Mutating a minibinder against a bacterial DinB-like protein

The starting design was a helical minibinder of 93 residues, set against a bacterial DinB-like domain-containing protein. All structures and binding outcomes described here were computed, not measured.

Target sequence: MTKKHLDVKPAKGTDPQLGMLTAMLEDGTREWREELGEVPDDAVVWQPFPNGHSIGAILLHIADVEVHWIETVAAGKPRSPEELKLFLSDETDQEAVQWPKPPARPLLYYFELHNGVRQRTLKTLKQFNNPEQISARQRRDGSSWEFTLRWILHHVITHEAYHGGQAVLLSLEYSRRKST

Starting binder sequence: SLEEAIEELRRVALETVRRGESLDDPAVRRRLNRALGRMQRRLAGPEASTQALAVIEGIAAEARARGLDPEQVDAVEDFLFDRFLAYNTGGPW

Arginines along the binder's second helix formed salt bridges with an acidic stretch of the target comprising Asp90, Asp93 and Glu95. The third and fourth helices lay against the target segment from Arg137 to Arg140, with the fourth also reaching target Trp145 and Phe147. The binder's terminal loop ran past target histidines and placed its last residue, Trp93, against target Gln94, Val97 and Trp99. Each new design was made by mutating the best binder so far, called the parent sequence.

The first design combined alanine 44 to isoleucine with leucine 53 to alanine. Predicted binding after these mutations was greatly reduced. In the parent, loop residue Ala44 had touched target Pro78, and Leu53 in the third helix had rested against target Gln138 and Arg139. The mutant could not be placed reliably on the target, and neither mutation could be blamed individually.

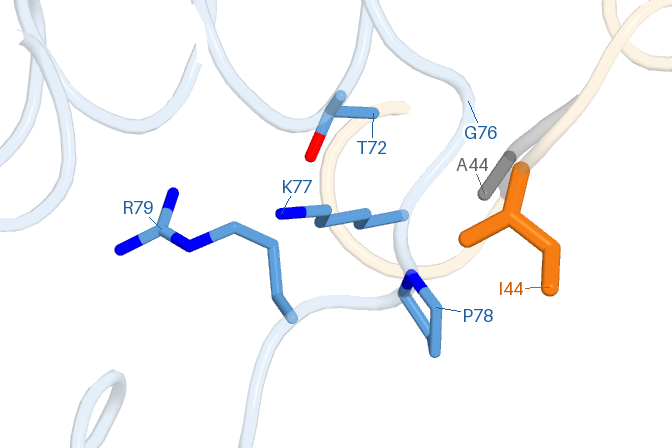
Alanine 44 to isoleucine near target Lys77, Pro78 and Arg79, with the old side chain gray, the new one orange and target residues blue. In every panel, a dashed line is a polar contact in that particular model; the description keeps to bonds found in a majority of the models.

Taken on its own, alanine 44 to serine appeared neutral for predicted binding. Serine kept the contact with target Pro78, suggesting that this loop position tolerated a small polar side chain. The parent sequence was retained.

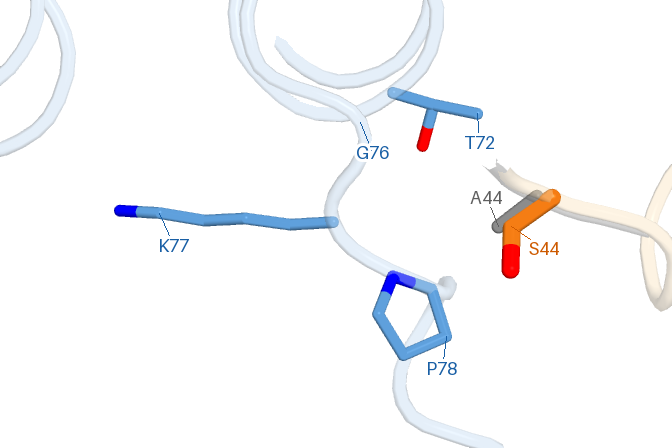
Alanine 44 to serine beside target Gly76, Lys77 and Pro78.

When phenylalanine 81 to tyrosine and proline 92 to alanine were put into the binder, predicted affinity rose. Tyr81, in the fourth helix, still lay against target Arg140 and added a hydrogen bond to its backbone, which a phenylalanine side chain cannot make. In the terminal loop, the backbone at position 92 switched its hydrogen bonds from target Tyr162 and His163 to His61 and His159. Either change could have supplied the gain, and both were carried forward.

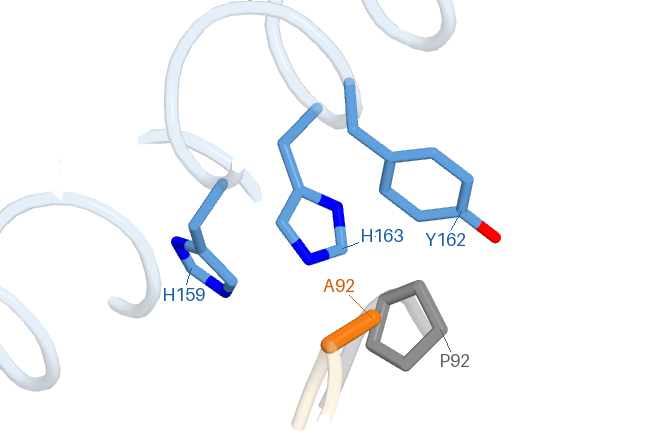
Proline 92 to alanine with target His159, Tyr162 and His163.

The expected effect of tyrosine 87 to tryptophan on affinity was detrimental. From the fourth helix, Tyr87 had both leaned on target His68 and hydrogen-bonded to it, whereas tryptophan only grazed it. The larger ring probably could not reproduce the placement of the phenol, and tyrosine stayed.

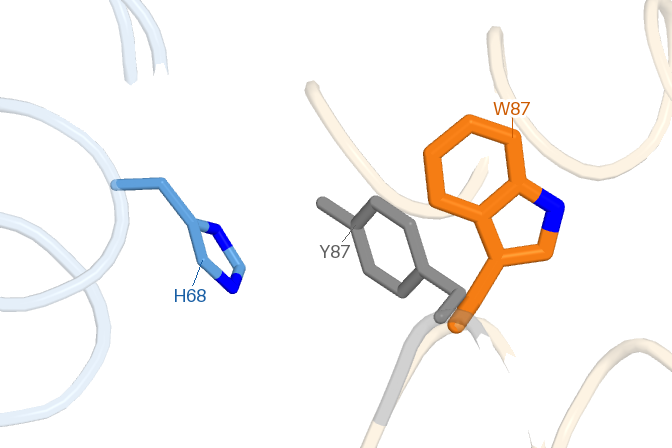
Tyrosine 87 to tryptophan beside target His68.

Modelled binding after glycine 90 to alanine was reduced. Both residues only brushed target Trp69 and His155, and neighboring binder Gly91 even gained a backbone hydrogen bond to target His159. The contacts did not explain the decline, and glycine was kept in the loop.

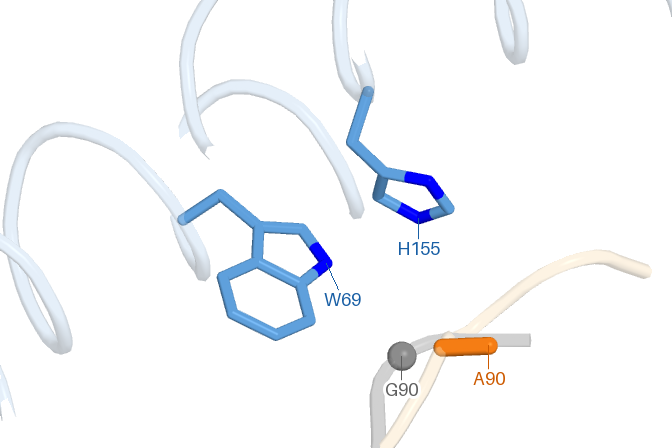
Glycine 90 to alanine near target Trp69 and His155.

By itself, arginine 41 to lysine appeared to disfavor binding strongly in the prediction. Lysine still hydrogen-bonded to target Ser89 from the second helix, but lost arginine's salt bridge with target Asp90 and its contact with Leu84. Positive charge alone seemed insufficient without arginine's longer reach and broad guanidinium group. The mutation was dropped.

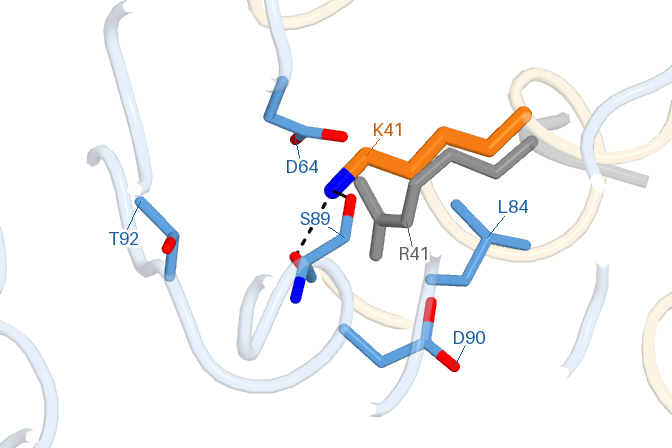
Arginine 41 to lysine among target Leu84, Ser89 and Asp90.

When leucine 85 to aspartate was introduced, computed affinity rose, and this design became the parent sequence. Leucine at this fourth-helix position had by now been scarcely touching target Trp145, while aspartate settled against it. An acid may also have suited the nearby target arginines, although the gain came despite the loss of polar links from binder Glu77 and Tyr81 to target Arg140, and from binder Asn88 to target Arg137.

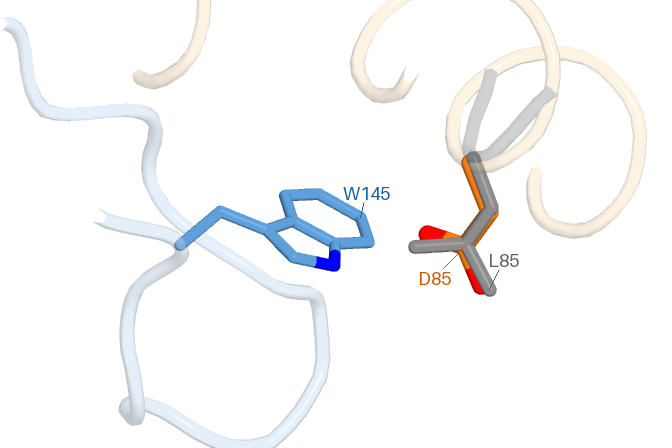
Leucine 85 to aspartate beside target Trp145.

The predicted effect of phenylalanine 84 to glutamate was beneficial, and it too was carried forward. Phenylalanine had lain against target Gln138 and Trp145, yet glutamate made no lasting contact with the target. The benefit may have been indirect, since the adjacent binder Asp85 gained a hydrogen bond to target Trp145, and binder Arg34 came to rest against target Asp93.

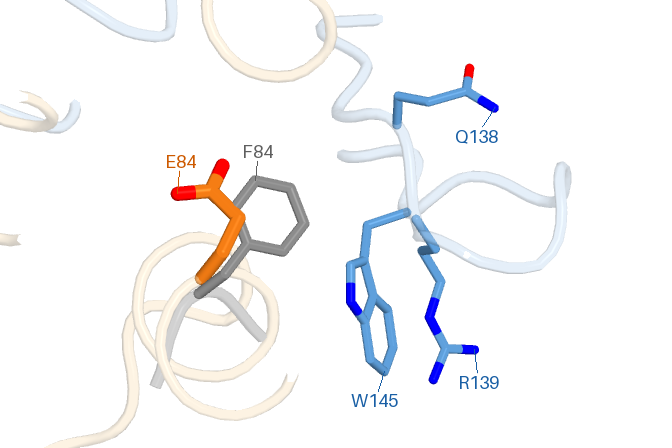
Phenylalanine 84 to glutamate near target Gln138, Arg139 and Trp145.

After asparagine 88 to lysine, predicted binding was reduced. This fourth-helix side chain left target Arg137 for His68, while across the interface binder Arg29 and Arg34 lost their salt bridges to target Glu95 and Asp93. A new bridge from binder Asp82 to target Arg140 apparently did not compensate, and asparagine remained.

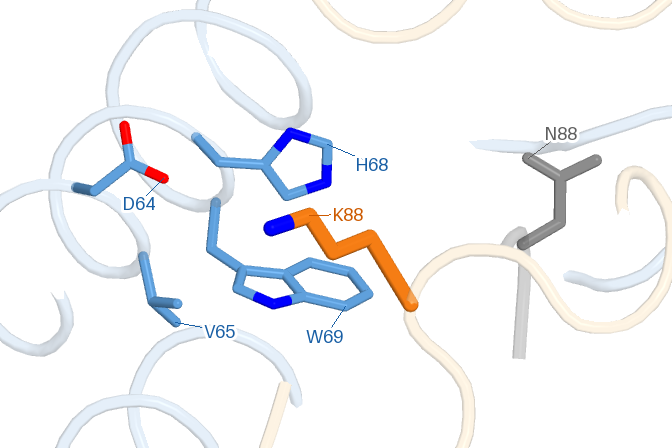
Asparagine 88 to lysine near target His68 and Trp69, with the old binder laid onto the new pose.

Taken alone, leucine 53 to phenylalanine appeared to weaken modelled binding and was not kept. The ring touched the same target residues as leucine, Gln138 through Arg140, but binder Arg34 lost its salt bridge to target Asp93 and binder Arg83 its hydrogen bond to target Gln94. Accommodating the extra bulk may have shifted the binder at the expense of those contacts.

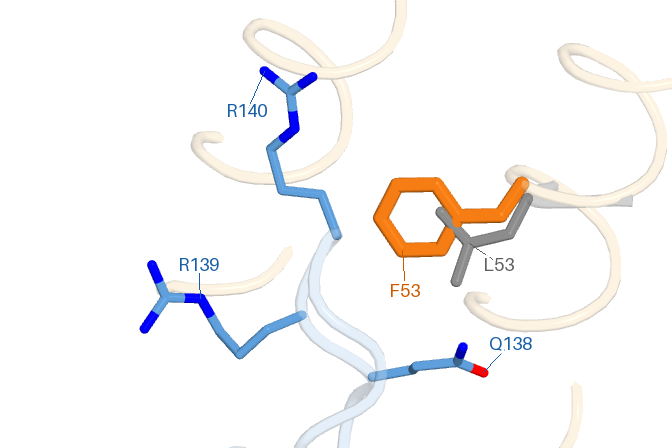
Leucine 53 to phenylalanine with target Gln138, Arg139 and Arg140.

When aspartate 85 to tryptophan and threonine 89 to phenylalanine entered the fourth helix together, predicted affinity fell sharply. Both rings found target Trp145, and Phe89 also reached target Phe147. However, the aspartate's salt bridge to target Arg139 and hydrogen bond to Trp145 disappeared. Aromatic contact seemed a poor exchange for these polar interactions, though the two mutations were not separated. Both were discarded.

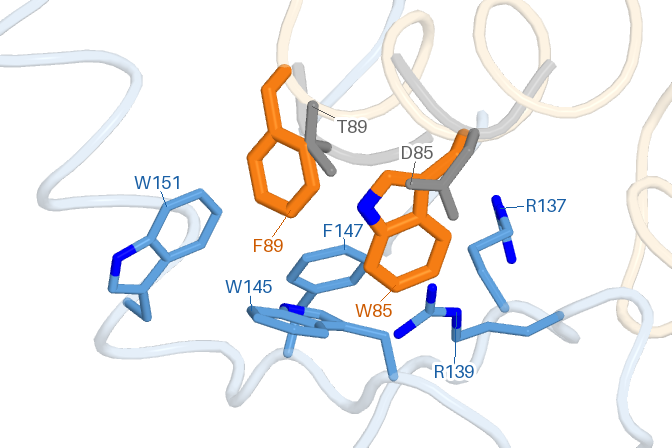
Threonine 89 to phenylalanine and aspartate 85 to tryptophan near target Arg139, Trp145 and Phe147.

The joint effect of arginine 83 to threonine and threonine 89 to tyrosine on computed affinity was detrimental. Tyr89 added contact with target Trp151, but the short Thr83 gave up arginine's salt bridge to target Glu95 and hydrogen bond to Gln94. That loss was a plausible cause, although a bulky residue at binder position 89 may also have contributed. The parent sequence stood.

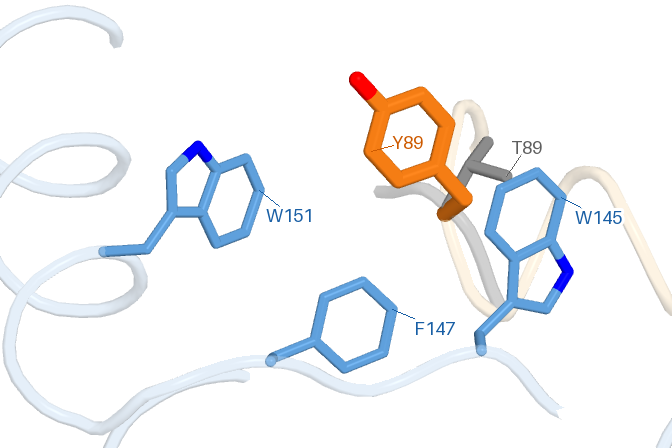
Threonine 89 to tyrosine among target Trp145, Phe147 and Trp151.

Binding after leucine 53 to aspartate was predicted to be weaker. Aspartate formed a salt bridge with target Arg139 and a hydrogen bond to the backbone of Arg140, but both it and binder Ser49 lost hold of target Gln138. The new charge pairing apparently did not repay that loss, so leucine stayed.

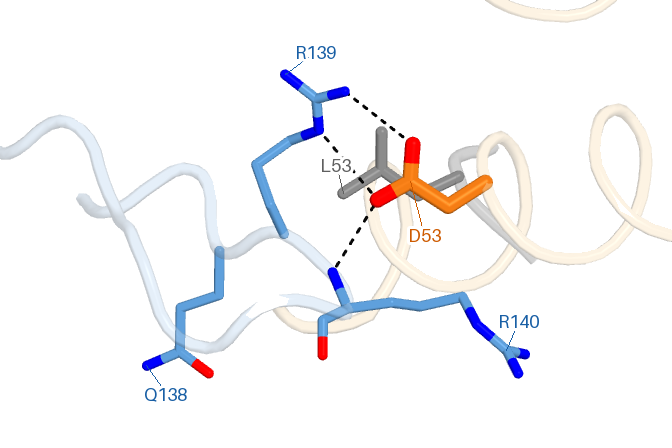
Leucine 53 to aspartate with target Gln138, Arg139 and Arg140.

On its own, serine 49 to glutamate appeared highly unfavorable for predicted binding. Serine, in the third helix, had nestled against target Arg137 and Gln138 and hydrogen-bonded to the latter's backbone. Glutamate lost that bond and the Arg137 contact, while binder Leu53 parted from target Arg139 and Arg140. The longer side chain probably disturbed a close fit, and it was rejected.

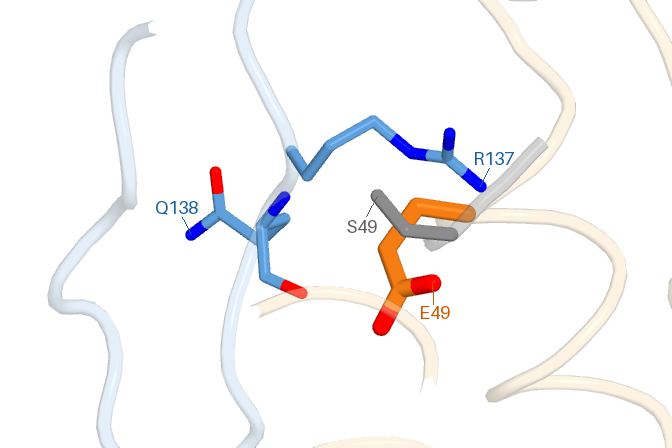
Serine 49 to glutamate beside target Arg137 and Gln138.

When arginine 34 to asparagine was placed in the second helix, expected affinity fell. Arginine had lain along target Asp93 and formed a salt bridge with it, whereas the shorter, neutral asparagine hardly reached it. The mutation was not carried forward.

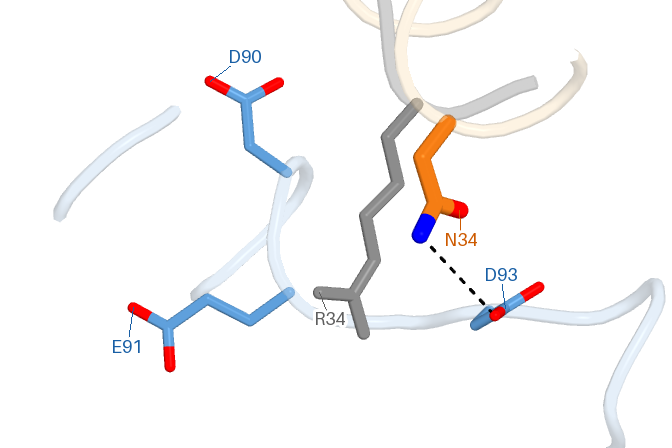
Arginine 34 to asparagine near target Asp90, Glu91 and Asp93.

The predicted effect of serine 49 to valine together with tryptophan 93 to arginine was severely detrimental. Valine, lacking a hydroxyl, lost the hydrogen bond to target Gln138. Binder Trp93 had been lodged among target His61, Thr92, Asp93, Gln94 and Trp99, while arginine made only glancing contacts. Either loss could have dominated, and neither mutation was kept.

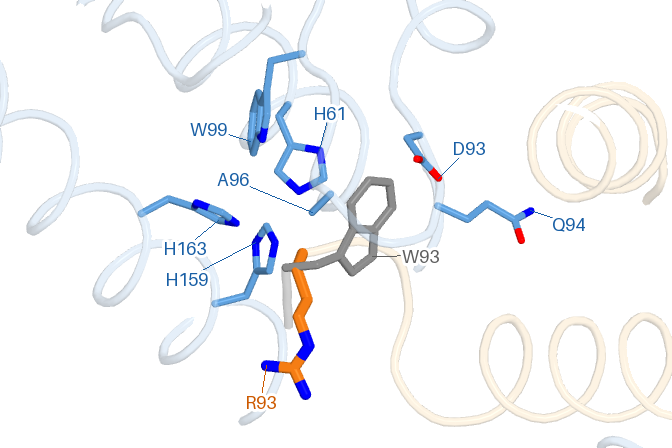
Tryptophan 93 to arginine among target His61, Gln94, Trp99 and His163.

After serine 49 to asparagine, computed binding was reduced, and serine was retained. Asparagine preserved the local contacts, including the hydrogen bond to target Gln138, so these did not explain the result. Farther away, binder Trp93 lost its backbone hydrogen bond to target His163, hinting that even modest added bulk altered how the binder sat.

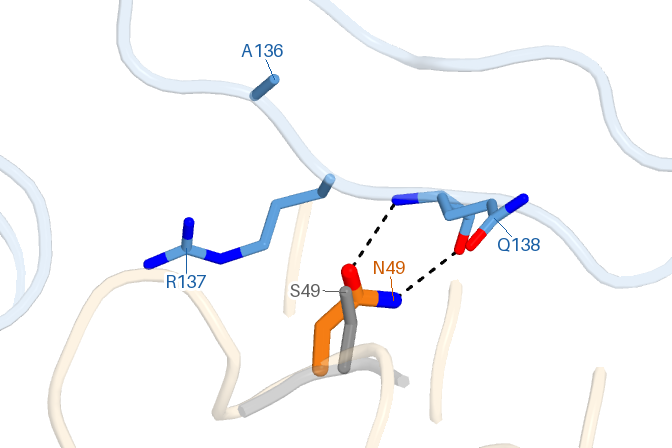
Serine 49 to asparagine beside target Ala136, Arg137 and Gln138.

Taken by itself, arginine 34 to methionine appeared to leave predicted binding about the same. Methionine lost the salt bridge but stretched along target Glu91, Thr92 and Asp93. Compared with asparagine, this suggested that a long side chain making enough contact could stand in for the charge. The parent sequence was unchanged.

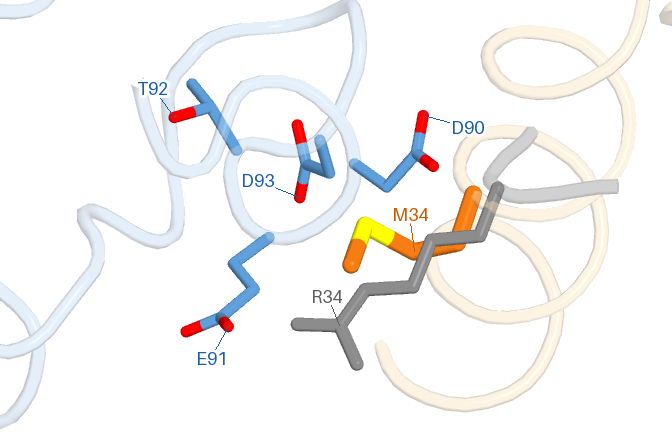
Arginine 34 to methionine with target Glu91, Thr92 and Asp93.

The best design overall therefore carried phenylalanine 81 to tyrosine, phenylalanine 84 to glutamate, leucine 85 to aspartate and proline 92 to alanine. Its interface was modelled with confidence, and its predicted binding was far better than that of the starting design.

Final binder sequence: SLEEAIEELRRVALETVRRGESLDDPAVRRRLNRALGRMQRRLAGPEASTQALAVIEGIAAEARARGLDPEQVDAVEDFLYDREDAYNTGGAW

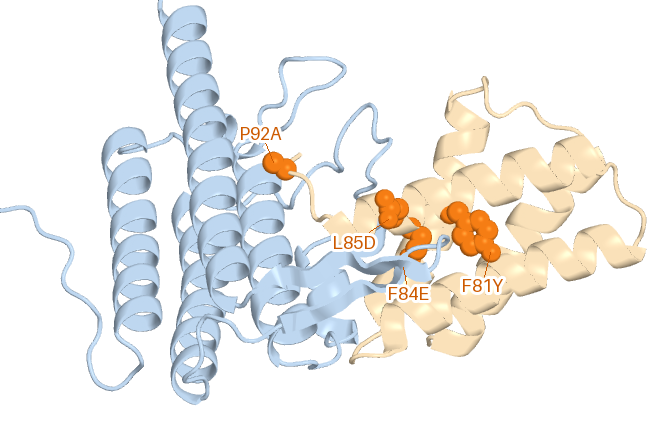
The final complex, with the target pale blue, the binder pale orange and the side chains that differ from the start as orange spheres.

The predictions favored a binder that met each charged region of this target with its complement. Binder arginines 29, 34, 38, 41, 42 and 83 faced target Asp90, Asp93 and Glu95. Binder position 41 strongly preferred arginine to lysine, whereas position 34 accepted a long neutral side chain. Opposite target Arg139, Arg140 and Trp145, the favored fourth helix offered the acids Asp78 and Asp85 along with Tyr81, and had glutamate in place of phenylalanine at position 84.

Elsewhere the predictions favored a close fit: a small hydrogen-bonding serine at binder position 49 and leucine at 53 against target Gln138, tyrosine at 87 against target His68, asparagine at 88 against target Arg137, and glycine at 90. Binder Trp93 made broad contact, although its replacement was tested only in a pair, as were the aromatic residues at position 89 that accompanied poorer results. The changes to avoid were enlarging the closely fitted residues, shortening Arg41, and gaining a local contact at the cost of established ones elsewhere on the interface.